Target, the cation tolerance protein CutA from Idiomarina: MTTPIRMVYTTTDDGEVADRLAKTMIERRLAACVKIVPKVSSYYRWEDKVQCDSEYWLVIKTHHWQVANLKQFISEQHNYDSPEFIVTEIVDGLESYLDWVEVQTKP

Starting binder, a nanobody (VHH): EVQLVESGGGLVQPGGSLRLSCAASGRTSGINTMGWFRQAPGKGRELVASIDKDGRDTYYPDSVEGRFTISRDNAKRMVYLQMNSLRAEDTAVYYCAANEYLRYGPPEIYWGQGTQVTVSS

The site centers on helical target residues His64, Trp65, Gln66, Ala68, Asn69, Gln72, Phe73 and Glu76, flanked by Arg28, Leu30 and both ends of the chain. Numbering is sequential along each chain rather than by an antibody scheme. All structures and binding effects are computed, not measured, and may be mistaken. Each step modifies the template, the best design so far.

## Step 1: N32R/Y101R/L102G

With N32R/Y101R/L102G, predicted affinity falls sharply. In the template, Asn32 in CDR1 hydrogen-bonds to target Asn69 and Gln72. In CDR3, Tyr101 lies against target Asn69, Gln72, Phe73 and Glu76, while Leu102 only grazes target Arg28. The variant has no reliable pose, so the lost aromatic ring is a plausible but unisolated cause.

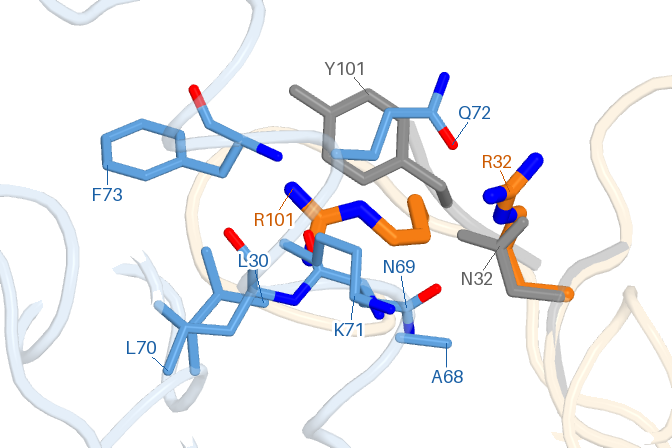
Y101R and N32R overlaid on the template's pose near target Asn69, Gln72 and Phe73, with old side chains gray, new ones orange and target residues blue. Here and below, any dashes link polar atoms that lie close in one sampled model; the text goes by what most predictions agree on, which may be fewer bonds.

## Step 2: N32L/R103P/Y104D

N32L/R103P/Y104D ranks higher and becomes the template. Leu32 gives up asparagine's hydrogen bonds and rests against target Ala68 and Gln72. In CDR3, Pro103 loses arginine's salt bridge to target Glu76 but keeps the backbone hydrogen bond to target Arg28, and position 104 remains peripheral. Binder Thr33 loses its hydrogen bond to the target Trp65 backbone. Better nonpolar packing or a stiffer loop may outweigh these losses, but the replacements' effects cannot be separated.

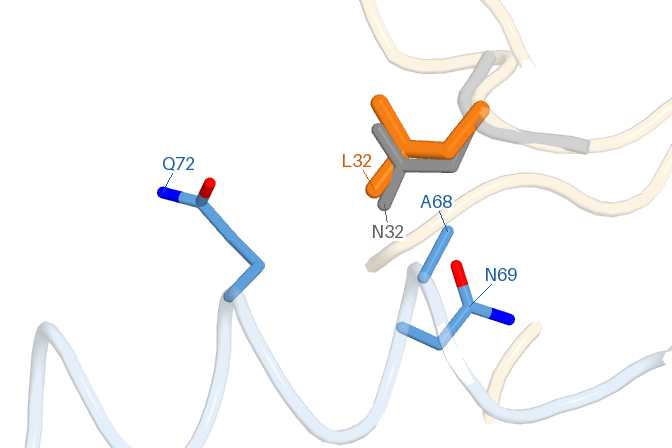
N32L beside target Ala68, Asn69 and Gln72.

## Step 3: E100Q

Predicted affinity rises with E100Q, which is carried forward. Both glutamate and glutamine at this CDR3 position make only marginal contact with target Asn69. The replacement removes a negative charge with little change in size, but the contacts do not explain the gain.

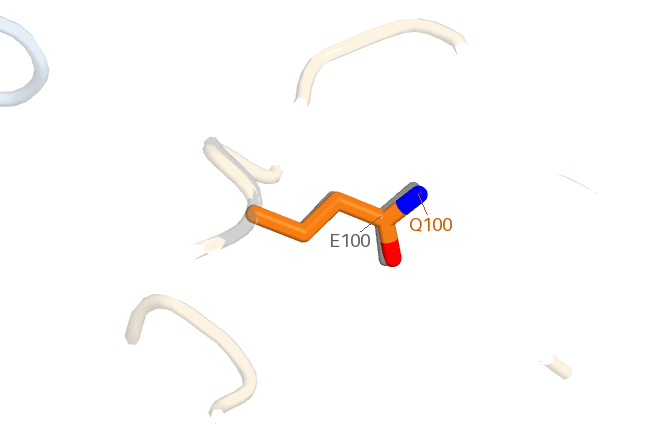
E100Q, with no target residue near enough to be drawn.

## Step 4: T33L

T33L is computed to be unfavorable. Leucine, like the threonine it replaces in CDR1, packs against target Trp65 and finds no additional partner. The space beside the indole ring may suit the smaller side chain better.

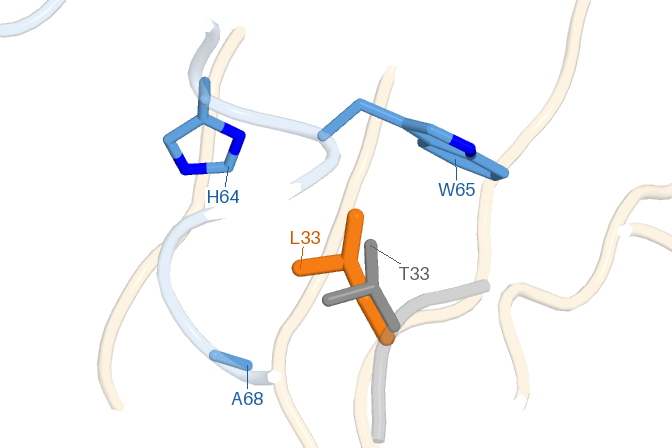
T33L beside target His64, Trp65 and Ala68.

## Step 5: N99M/Y101N/P107Y

The CDR3 variant N99M/Y101N/P107Y ranks far lower. The template's Asn99 hydrogen-bonds to target Gln66, Asn69 and the Trp65 backbone, a network methionine cannot reproduce. The variant also removes the Tyr101 ring and puts a bulky tyrosine where binder Pro107 meets target Leu30 and Asn69. No dependable pose emerges, and any of these changes could be responsible.

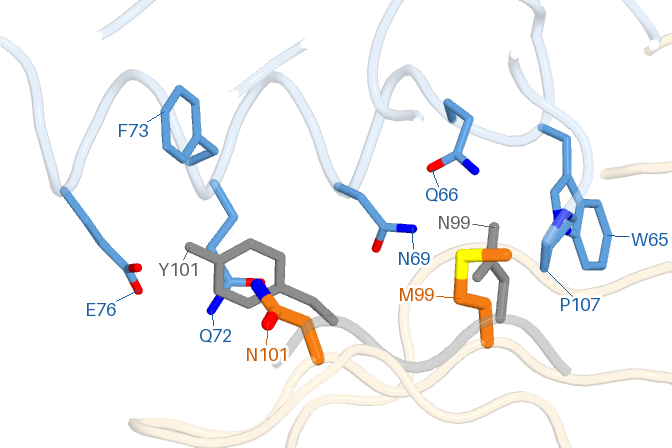
Y101N and N99M with target Trp65, Gln66, Asn69, Gln72, Phe73 and Glu76.

## Step 6: A97L/D104N/P107S

Predicted affinity falls for A97L/D104N/P107S, all in CDR3. Leu97 keeps alanine's contact with target Trp65, and Asn104 stays at the fringe. Ser107 hydrogen-bonds to target Asn69 but lacks proline's packing against target Leu30. Although binder Leu32 now reaches Asn69, binder Pro106 loses target Arg28 and Ile109 loses Trp65, suggesting that this stretch of the loop sits less snugly.

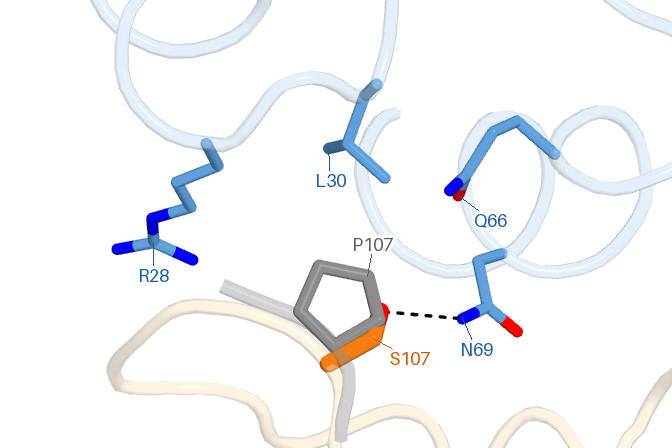
P107S with target Arg28, Leu30, Gln66 and Asn69.

## Step 7: P103A

P103A ranks about level with the template and is not adopted. Alanine makes the same backbone hydrogen bond to target Arg28 as proline. Position 103 thus appears to contribute through its main chain, with little need for the proline ring.

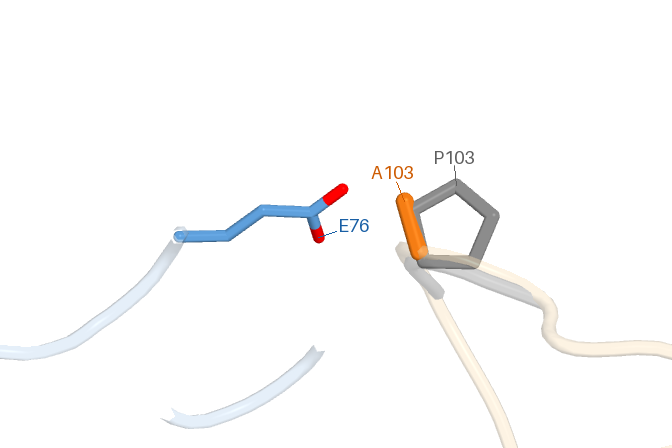
P103A near target Glu76.

## Step 8: L102P

L102P is computed to be strongly unfavorable. Leu102 hardly contacts target Arg28, yet the variant cannot be placed on the target with confidence. Proline restricts backbone angles and removes an amide hydrogen, so it may distort the CDR3 segment that presents the neighboring Tyr101.

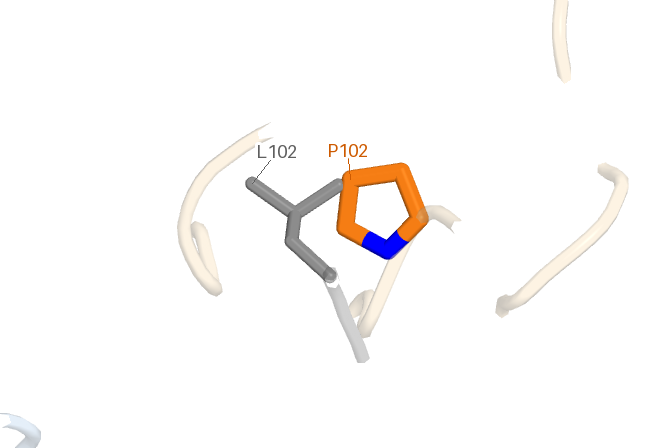
L102P overlaid on the template's pose, with no target residue close enough to show.

## Step 9: T33Q/P107T

A large fall in predicted affinity follows T33Q/P107T. Gln33 stays against target Trp65 and adds a hydrogen bond to target His64, while Thr107 keeps target Asn69 but loses Leu30. Binder Tyr59 gains target Thr2, but binder Ser50 and Pro106 part from target Trp65 and Arg28, respectively. The new hydrogen bond apparently does not compensate for the disturbed packing.

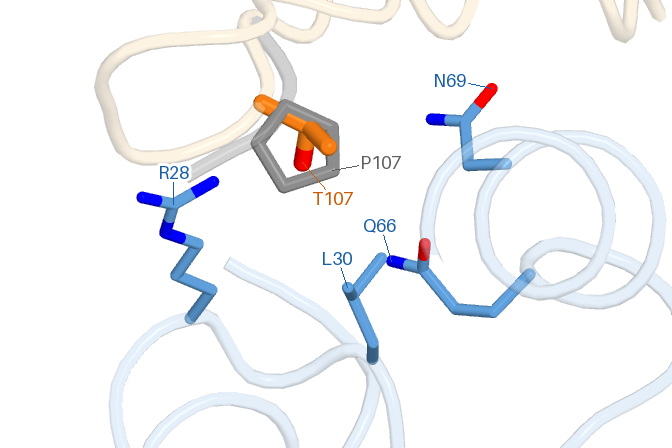
P107T with target Arg28, Leu30, Gln66 and Asn69.

## Step 10: Y101I/P103A

Y101I/P103A ranks much lower. Ile101 still touches target Asn69 and Gln72, but loses tyrosine's contact with target Phe73 and its packing and hydrogen bond with Glu76. Binder Pro107 also loses target Asn69, while Ala103 retains its backbone bond. Because P103A alone is neutral, Y101I is the likely cause: isoleucine has neither the reach of the ring nor its hydroxyl.

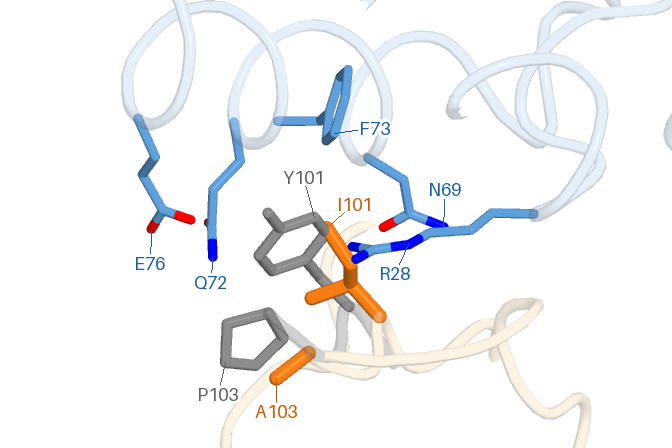
Y101I and P103A with target Arg28, Asn69, Gln72, Phe73 and Glu76.

## Step 11: G35A/I109R

G35A/I109R is computed to be highly unfavorable. Gly35 in CDR1 brushes target Trp65, whereas Ala35 has no stable target contact. In CDR3, Arg109 keeps isoleucine's contacts with target Trp65 and target Pro107, but brings a charge to this nonpolar patch. Binder Ser50 loses Trp65. Either that charge or the added methyl group could account for the result.

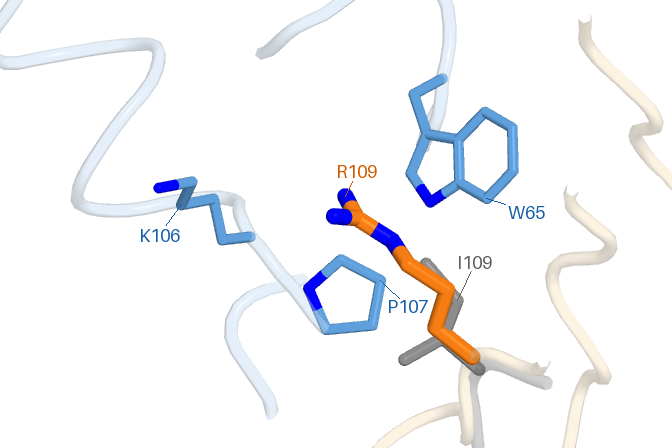
I109R with target Trp65, Lys106 and Pro107.

## Step 12: Y59K

Predicted affinity falls steeply with Y59K. Tyr59 in CDR2 lies against target Thr3, Pro4 and His64. Lysine keeps His64 and hydrogen-bonds to target Thr2, but gives up Thr3 and Pro4 and places a positive charge near target Arg6. Binder Asp57 also loses its hydrogen bond to His64. Lost ring packing and charge repulsion probably both contribute.

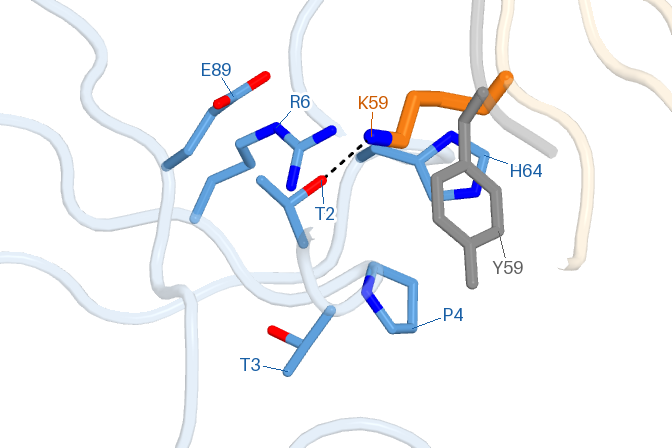
Y59K with target Thr2, Thr3, Pro4, Arg6, His64 and Glu89.

## Step 13: S50G/P107K

S50G/P107K ranks well below the template, by a large margin. Glycine removes the CDR2 hydroxyl that hydrogen-bonds to target His64, and lysine puts a long, charged side chain where proline meets target Leu30 and Asn69. The modelled pose is too uncertain to show which matters more.

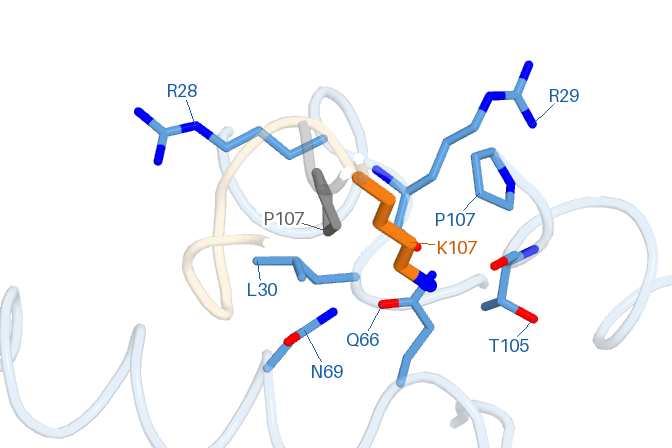
P107K overlaid on the template's pose near target Arg28, Leu30, Gln66 and Asn69.

## Step 14: L32N/Y59V/G105D

For L32N/Y59V/G105D, predicted affinity falls markedly. Position 32 reverts to asparagine, valine replaces the ring lying against target Thr3, Pro4 and His64, and aspartate replaces a CDR3 glycine that skims target Arg28. No credible pose results. The outcome fits a need for Tyr59 but does not isolate it.

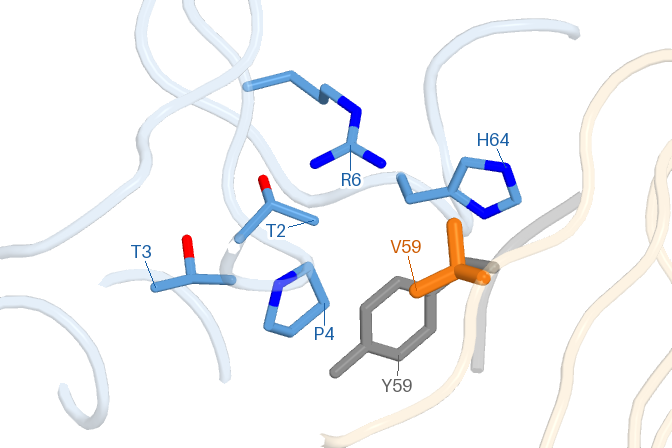
Y59V with target Thr2, Thr3, Pro4, Arg6 and His64.

## Step 15: L32M

L32M ranks lower. Methionine keeps leucine's contacts with target Ala68 and Gln72 and extends to target Asn69, with which binder Tyr101 also gains a backbone hydrogen bond. The added contacts do not explain the decline, though methionine's greater flexibility may carry a cost.

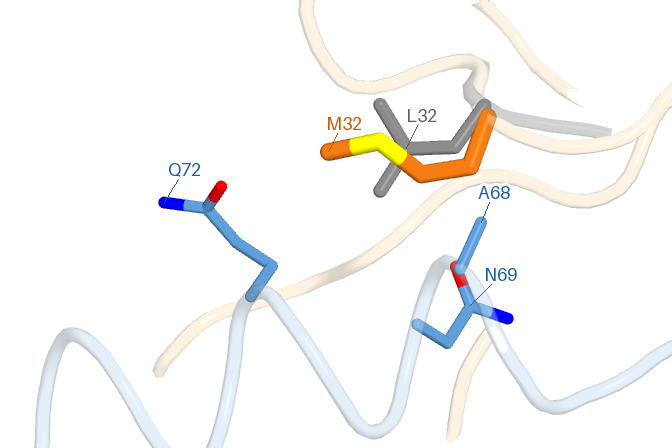
L32M beside target Ala68, Asn69 and Gln72.

## Step 16: A97Y/G105E/P107S

A97Y/G105E/P107S is computed to be very unfavorable. Despite its size, Tyr97 makes less contact with target Trp65 than alanine, and binder Ser50 and Asn99 stop packing on that residue. Glu105 remains marginal, Ser107 trades proline's packing for a hydrogen bond to target Gln66, and binder Leu32 shifts from target Gln72 to Asn69. The pattern suggests that tyrosine crowds Trp65 out of place, although the other replacements may contribute.

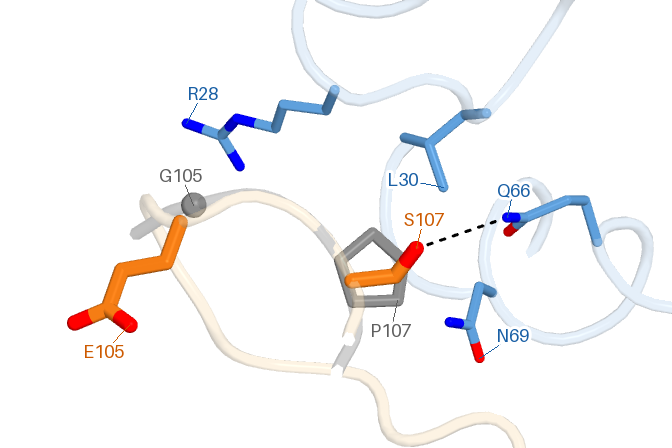
P107S and G105E with target Arg28, Leu30, Gln66 and Asn69.

## Step 17: D54S/I109V

With D54S/I109V, predicted affinity rises, and the variant becomes the template. Position 54 in CDR2 has no lasting target contact as either residue. Val109 keeps isoleucine's contacts with target Trp65 and target Pro107, and the framework residues Phe37 and Trp111 now reach that proline too, while binder Ser50 loses Trp65. The smaller valine may let the target's tail settle closer, though the charge removed at position 54 could also matter.

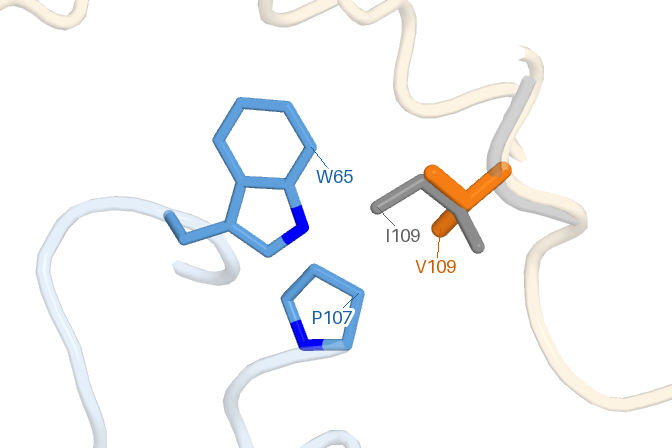
I109V with target Trp65 and Pro107.

## Step 18: G105D/P107Q

G105D/P107Q ranks lower than the new template. Asp105, like glycine, scarcely meets target Arg28. Gln107 hydrogen-bonds to target Gln66, Asn69 and the Arg28 backbone, and binder Leu32 gains Asn69. However, proline's packing against target Leu30 is gone, binder Pro106 loses Arg28, and Val109 loses target Trp65. New polar bonds again seem a poor exchange for the loop's packing.

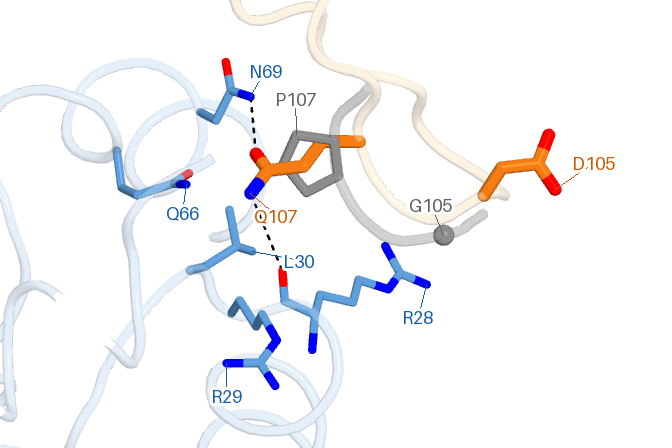
P107Q and G105D with target Arg28, Arg29, Leu30, Gln66 and Asn69.

## Final design and target preferences

The best design is the step 17 variant, which carries N32L/D54S/E100Q/R103P/Y104D/I109V. It ranks far higher than the start and has a confidently predicted interface.

Final sequence: EVQLVESGGGLVQPGGSLRLSCAASGRTSGILTMGWFRQAPGKGRELVASIDKSGRDTYYPDSVEGRFTISRDNAKRMVYLQMNSLRAEDTAVYYCAANQYLPDGPPEVYWGQGTQVTVSS

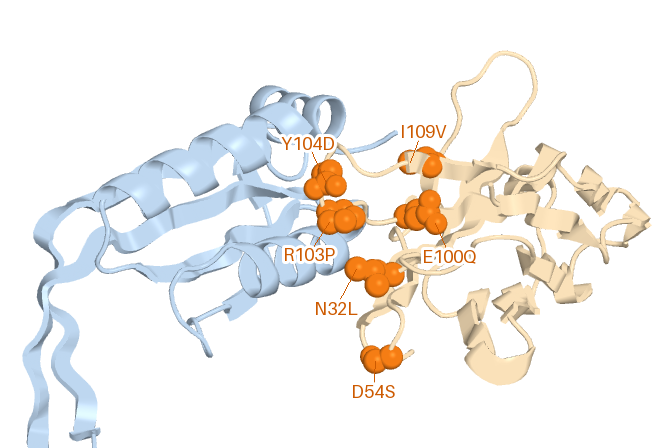
The final complex, with the target pale blue, the binder pale orange and side chains that differ from the start as orange spheres.

The predictions favor a close fit around target Trp65, supplied by binder Thr33, Phe37, Ala97, Asn99 and Val109. Small side chains appear to suit positions 33 and 97, and a compact nonpolar one suits 109, which joins Phe37 and Trp111 against target Pro107. Asn99 adds hydrogen bonds to target Trp65, Gln66 and Asn69, and binder Ser50 and Asp57 provide polar partners for target His64.

Tyrosine is favored at binder position 101, spanning target Asn69 to Glu76, and at 59, against target Thr3, Pro4 and His64. Leucine is preferred to methionine at 32, and glutamine to glutamate at 100. Position 103 accepts proline or alanine. Every variant that replaces binder Pro107 ranks lower, although each carries other replacements too.

The predictions argue against added bulk beside target Trp65, positive charge near target Arg6, proline at binder position 102, and trading existing packing for extra hydrogen bonds.